# Minibinder variants against a Streptomyces HEPN domain protein

Target, a SAV-6107-like HEPN domain-containing protein (possibly one domain of it): MTTIRPAAPVPSARTPRLPAPLPPPQPSASTPEELLAAADRLLGTATASTTGVWPRAVALLLRHALEEALRRYWRARTPQLARCSPHAQSLCLESYADPETARRWSTTWAGLSRACHYHGYELAPTYAELCAWRDDVDRVIGALARRTR

Starting minibinder, 71 residues: LNDERFAGPEVREKLRELKAELRRIRADGQIQGGLQAKVVRATASHYAHELFEEFGVEVDVDELLRVVAEL

Predicted starting complex, target first:
Amino acid sequence: MTTIRPAAPVPSARTPRLPAPLPPPQPSASTPEELLAAADRLLGTATASTTGVWPRAVALLLRHALEEALRRYWRARTPQLARCSPHAQSLCLESYADPETARRWSTTWAGLSRACHYHGYELAPTYAELCAWRDDVDRVIGALARRTR
Amino acid sequence: LNDERFAGPEVREKLRELKAELRRIRADGQIQGGLQAKVVRATASHYAHELFEEFGVEVDVDELLRVVAEL
């Protein structure tokens, strides 16, 4: 059994309640870097045709990479937060640690979420949009991996 | 396992959407090998989250993939 001490307690008079549902374990989860690399491989082989599923697949990989990067960050600091929703995790990042990275995470996550859910009346994301989001994801992963030094 | 979690018509429609999406992924010549496995798992993870958020259904990725394969 591994003893984990809170590295940075959040000493407020109230502790926010964690969302009730705990996700099942994800034993084969890829790292954020592996998910980004998979997105890069798909972008590198993309055709001009938008008739395949590759734009949604890129968006899904990138959004997953963001979520795993934030989960990894909190698991190392305050594991209870890593079990919360991505939204709750990003609010805590903004409030207690790195507001610039939290804003980039939230903006990029929102754009990728729209790209994952586009309907028949919406256009698929463009290659340029996906590349811009890819760069933002890379920046967020790097910022979270560096942490406070 | 009891399939009661997946009995509702909206839940079953979501499962059919996932099955169709997985078919498109597997047919895409640009998505092969280890890349395909990652895309399949990311897609299933997305649908598992939506099933939970929209319908309260708890299912992990491996179970969801098995259920869809049997449809």

The target site was mostly helical, spanning Glu34 to Leu42 and Val53 to Glu67, with Pro86, Ser113, Cys116 and loop residues including His117 and Tyr118. All structures and binding changes were computed, and none was measured in the lab. Each variant was compared with the parent, the best design at that point.

## 1. H46F

One would expect the H46F variant to bind far more tightly than the starting design, which could not be placed reliably on the target. Phe46, in binder helix 3, settled against target Leu60, Arg63, Cys116 and His117. A large nonpolar ring probably suited this patch better than polar histidine. H46F was carried forward.

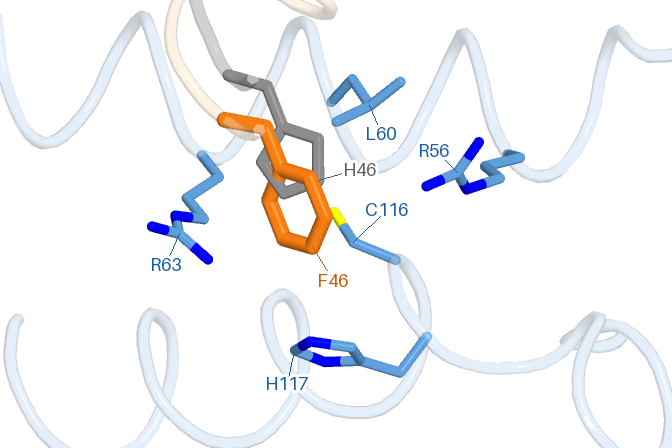
H46F with target Leu60, Arg63, Cys116 and His117, showing the old side chain in gray, the new in orange and target residues in blue. Throughout, dashed lines are the polar contacts of just the one model drawn; only those that persist from model to model count as bonds in the text.

## 2. H49D

Built from the new parent, H49D was the stronger predicted binder. His49 in helix 3 had only grazed target Arg63, whereas Asp49 formed a salt bridge with it, despite the like charge of target Glu67 nearby. Binder Arg41 also gained a hydrogen bond to target Ser28. Better engagement of this surface plausibly helped, and H49D was kept.

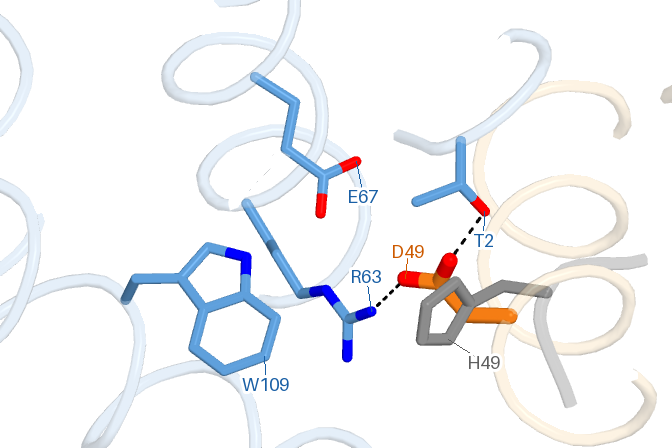
H49D with target Arg63, Glu67 and Trp109.

## 3. Q30L

My guess from the predictions was that Q30L left binding essentially unchanged. In this binder loop, Gln30 had brushed target Leu42 and Thr45, while Leu30 rested against target Ser49. A small polar partner presumably offered leucine little. The parent stayed.

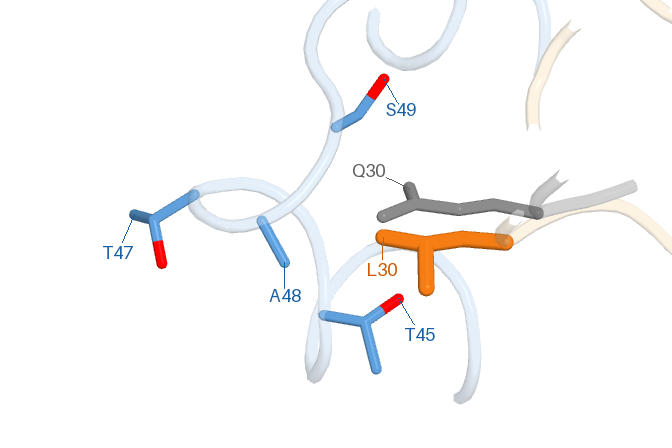
Q30L with target Thr45 and Ser49.

## 4. R24K

Placed in the parent, R24K left predicted binding about where it was. Lys24 in helix 2 leaned on target Val53, which arginine had only skimmed, but the pose moved and binder Arg41 lost its hydrogen bond. Either long, basic side chain seemed acceptable, and Arg24 remained.

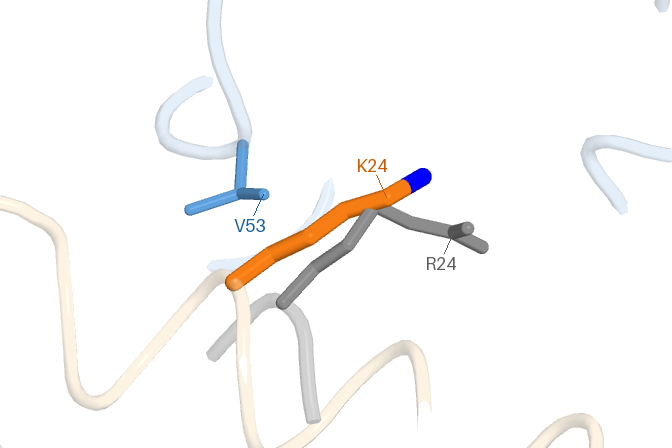
R24K with target Val53.

## 5. E58A

E58A performed like the parent in predicted binding and was not kept. Neither residue at this binder loop position held a lasting target contact. The hydrogen bond from binder Arg41 disappeared again, suggesting that it mattered little.

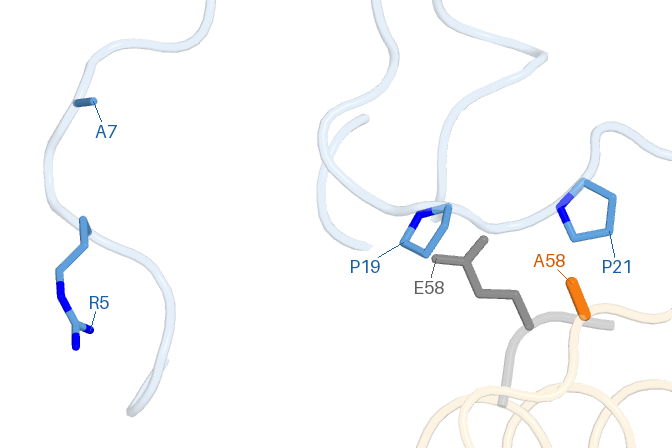
E58A with target Arg5, Ala7, Pro19 and Pro21.

## 6. V59A

One would expect V59A to bind about as tightly as the parent. Neither side chain engaged the target consistently from this loop. In a shifted pose, binder Arg24 reached target Val53 and binder Arg41 let go of target Ser28. Val59 stayed.

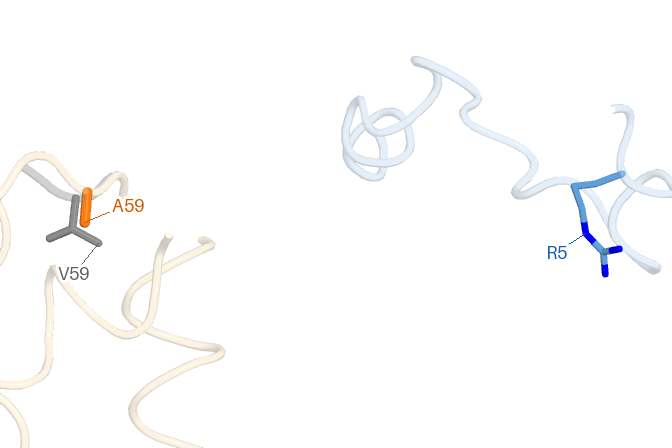
V59A with target Arg5.

## 7. D49M

The D49M variant was predicted to be neither stronger nor weaker. Met49 gave up the salt bridge to target Arg63, escaped target Glu67 and lay against target Pro86 and Trp109. The pose shifted, with binder Arg24 gaining its contact and binder Arg41 losing its bond. Nonpolar contact apparently could substitute for charge pairing here. Asp49 was retained.

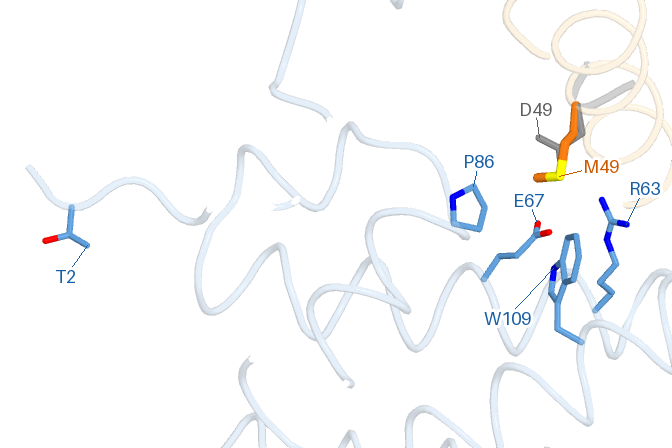
D49M with target Arg63, Glu67, Pro86 and Trp109.

## 8. K38E

My reading of the model was that K38E greatly weakened binding. Lys38 in helix 3 had lain along target Glu34 and Leu35, though near the positive target Arg41. Glu38 hydrogen-bonded to target Ser30 but brought its negative charge close to Glu34. The pose moved and the binder's Arg41 bond was lost. Repulsion at glutamate's reach, together with lost packing, may explain the drop. Lys38 stayed.

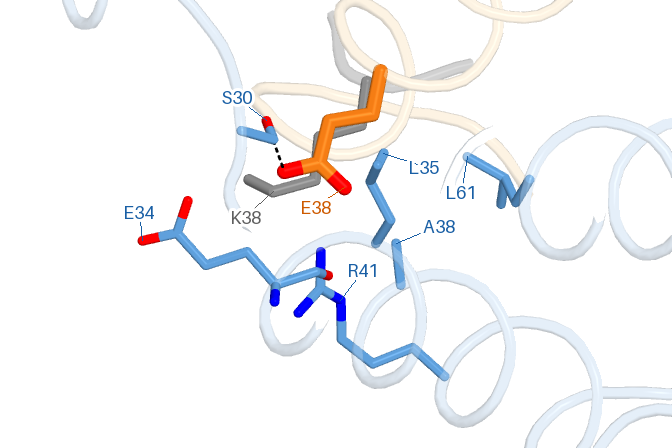
K38E with target Ser30, Glu34, Leu35 and Arg41.

## 9. F46L

F46L shifted predicted binding sharply for the worse. Leu46 kept target Leu60 and His117 but lost Arg63 and Cys116. Binder Thr43 also left target Leu60, and the binder's Arg41 bond disappeared. Leucine probably covered too little of the patch, and Phe46 remained.

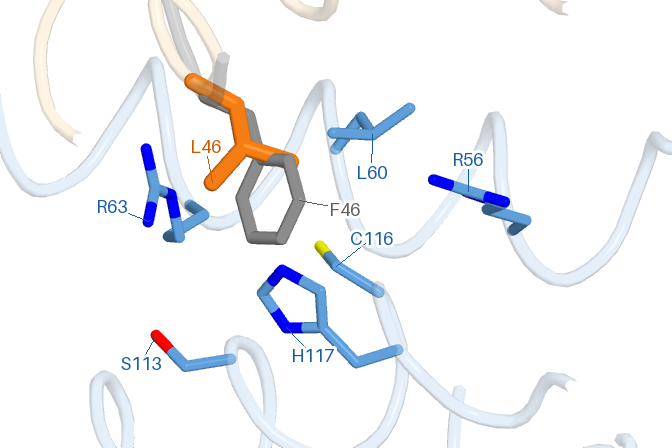
F46L with target Leu60, Arg63, Cys116 and His117.

## 10. E21A

E21A outperformed the parent in predicted binding. Glu21 in helix 2 had formed a salt bridge with target Arg56, whereas Ala21 made no persistent contact. The binder repositioned, bringing its Arg24 onto target Val53 and losing its Arg41 bond. The contacts did not explain the gain, since earlier variants had made that same exchange without benefit. E21A joined the parent.

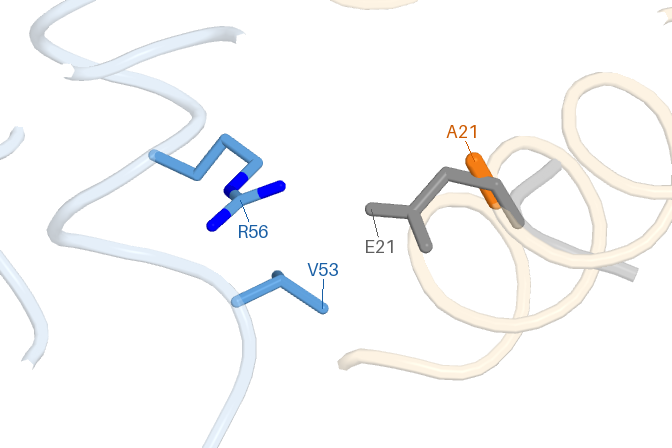
E21A with target Val53 and Arg56.

## 11. E58D

One would expect E58D to bind about as tightly as the updated parent. Loop residue Glu58 now made glancing contact with target Arg5, which the shorter aspartate did not maintain. That contact seemed dispensable, and the parent stood.

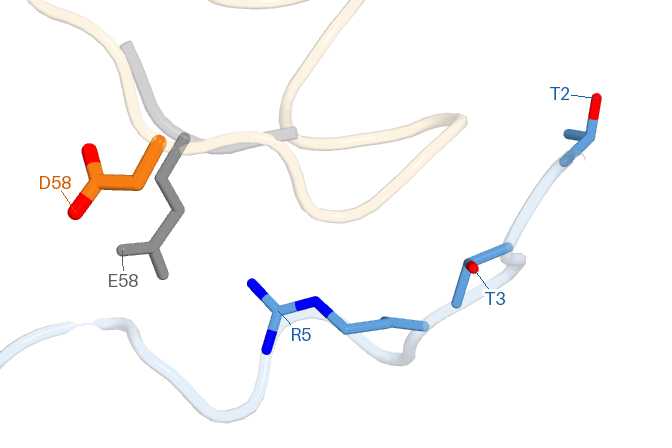
E58D with target Thr2, Thr3 and Arg5.

## 12. E58V

The E58V variant came out neither stronger nor weaker in predicted binding. Val58 traded the faint contact with target Arg5 for packing against target Pro6, while the pose shifted and binder Leu35 left target Arg41. Position 58 appeared indifferent to these chemistries, and Glu58 stayed.

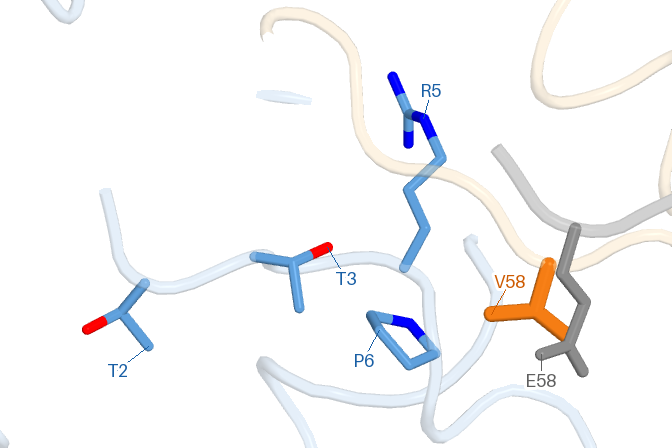
E58V with target Arg5 and Pro6.

## 13. F46M

Going by the prediction, my guess was that F46M weakened binding. Met46 reached the same target residues as phenylalanine, but the pose changed. Binder Asp28 gained a hydrogen bond to the backbone of target Val53, while binder Leu35 and Ala42 lost target Arg41 and Leu61, respectively. A flexible chain may have seated the helix less well than a flat ring. Phe46 was kept.

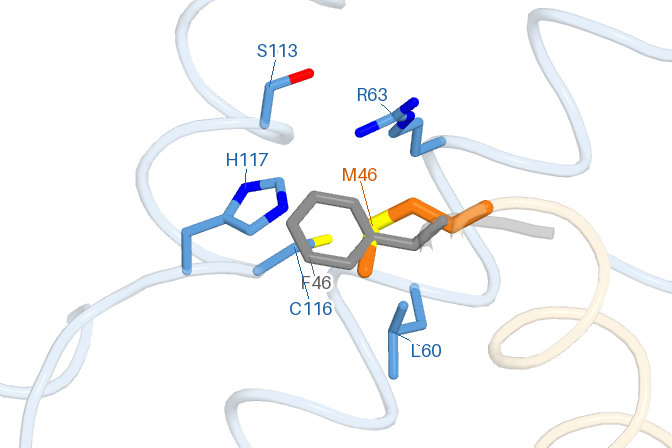
F46M with target Leu60, Arg63, Cys116 and His117.

## 14. I31R

Introduced into the parent, I31R shifted predicted binding unfavorably. Loop residue Ile31 had rested on target Leu42, but Arg31 found no stable partner and the pose moved. The loss of that hydrophobic pairing was the likely cost, and Ile31 remained.

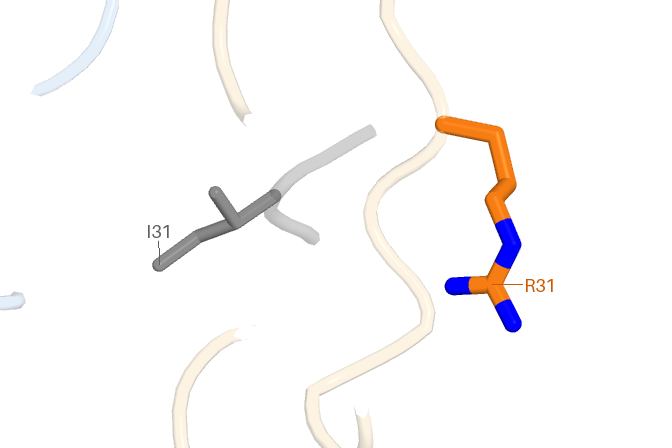
I31R, with the old binder laid onto the new pose and no target residue close enough to draw.

## 15. F46K

F46K fell far short of the parent in predicted binding and was dropped. The contacts of Phe46 gave way to a complex too uncertain to interpret. Lysine would plausibly fit poorly between nonpolar target Leu60 and positive target Arg63.

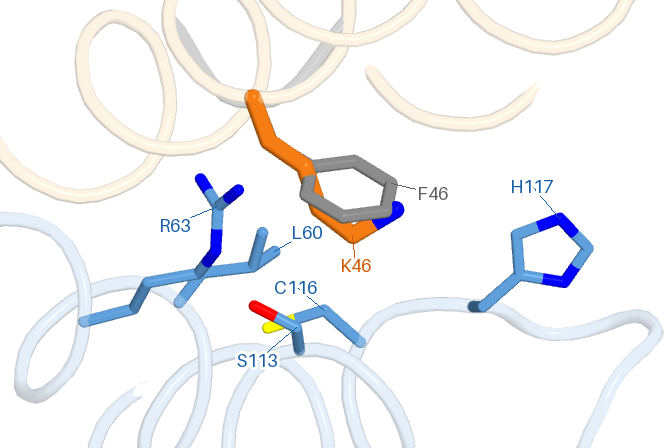
F46K laid onto the parent's pose, with target Leu60, Arg63, Cys116 and His117.

## 16. K38D

One would expect K38D to bind roughly as tightly as the parent. Asp38 lost lysine's contact with target Glu34, kept target Leu35 and hydrogen-bonded to target Ser30, while binder Leu35 left target Arg41. Negative charge alone therefore could not explain K38E. The shorter aspartate may have avoided repulsion from Glu34, although the parents also differed. Lys38 stayed.

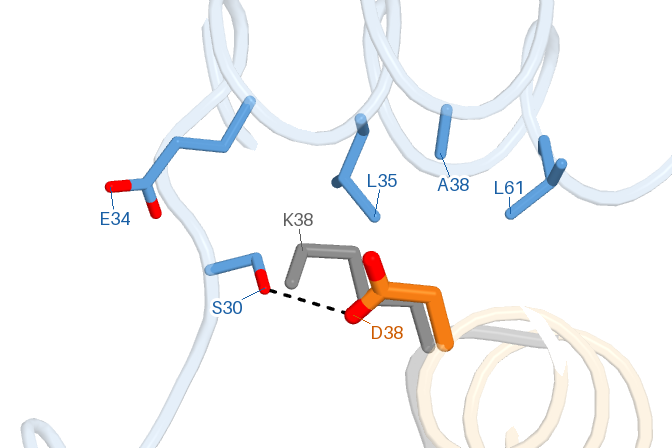
K38D with target Ser30, Glu34 and Leu35.

## 17. R24P

The R24P variant was by far the weaker predicted binder. Pro24 lost arginine's contact with target Val53 and the pose shifted, separating binder Ile31, Leu35 and Lys38 from target Leu42, Arg41 and Glu34, respectively. Proline lacks a backbone amide hydrogen and may have distorted helix 2, which lysine would not. Arg24 was retained.

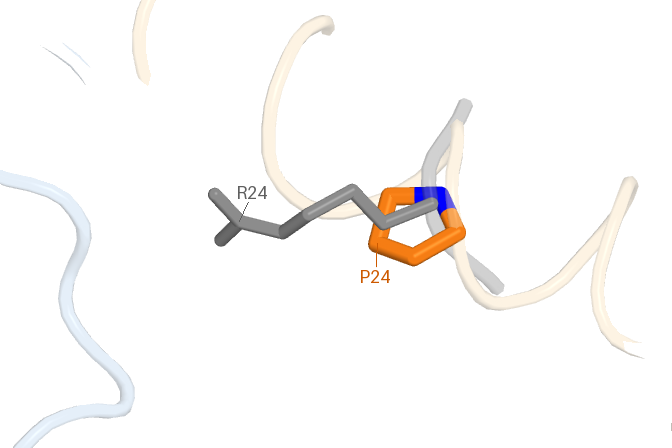
R24P, with the old binder laid onto the new pose and no target residue close enough to draw.

## 18. F46L

My guess from the model was that F46L, now in the parent carrying Ala21, weakened binding. Leu46 held target Leu60, Arg63 and His117 but missed Cys116. The pose moved, and binder Arg24, Ile31 and Leu35 lost contacts. The drop was smaller than before, but again suggested incomplete coverage of the patch. Phe46 stayed.

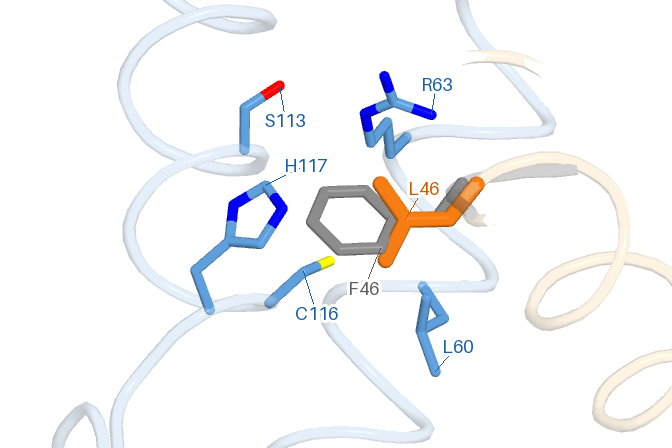
F46L with target Leu60, Arg63, Cys116 and His117.

## The best design and what the target favored

The best design, E21A/H46F/H49D: LNDERFAGPEVREKLRELKAALRRIRADGQIQGGLQAKVVRATASFYADELFEEFGVEVDVDELLRVVAEL

It had a confidently modelled interface and was predicted to bind far better than the start.

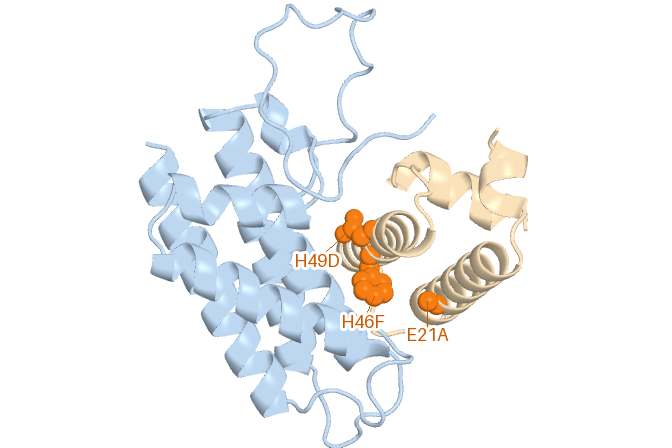
The final complex, with the target in pale blue, the binder in pale orange and side chains that differ from the start as orange spheres.

Above all, the predictions favored phenylalanine at binder position 46, against target Leu60, Arg63, Cys116 and His117. Histidine, leucine, methionine and lysine all did worse. Along the same helix, binder Leu35, Val39, Ala42 and Thr43 covered a largely nonpolar target surface including Ala38, Leu42, Ala57, Leu60 and Leu61, though these binder positions were never varied. Binder position 49 accepted either aspartate, paired with target Arg63, or methionine, beside target Pro86 and Trp109.

Elsewhere in the binder, the predictions favored hydrophobic Ile31 against target Leu42, arginine or lysine at 24 near target Val53, lysine or aspartate at 38, and alanine over glutamate at 21. Loop positions 30, 58 and 59 tolerated the replacements tried. The computed results argued against giving up Phe46, and against proline at 24, arginine at 31 and glutamate at 38.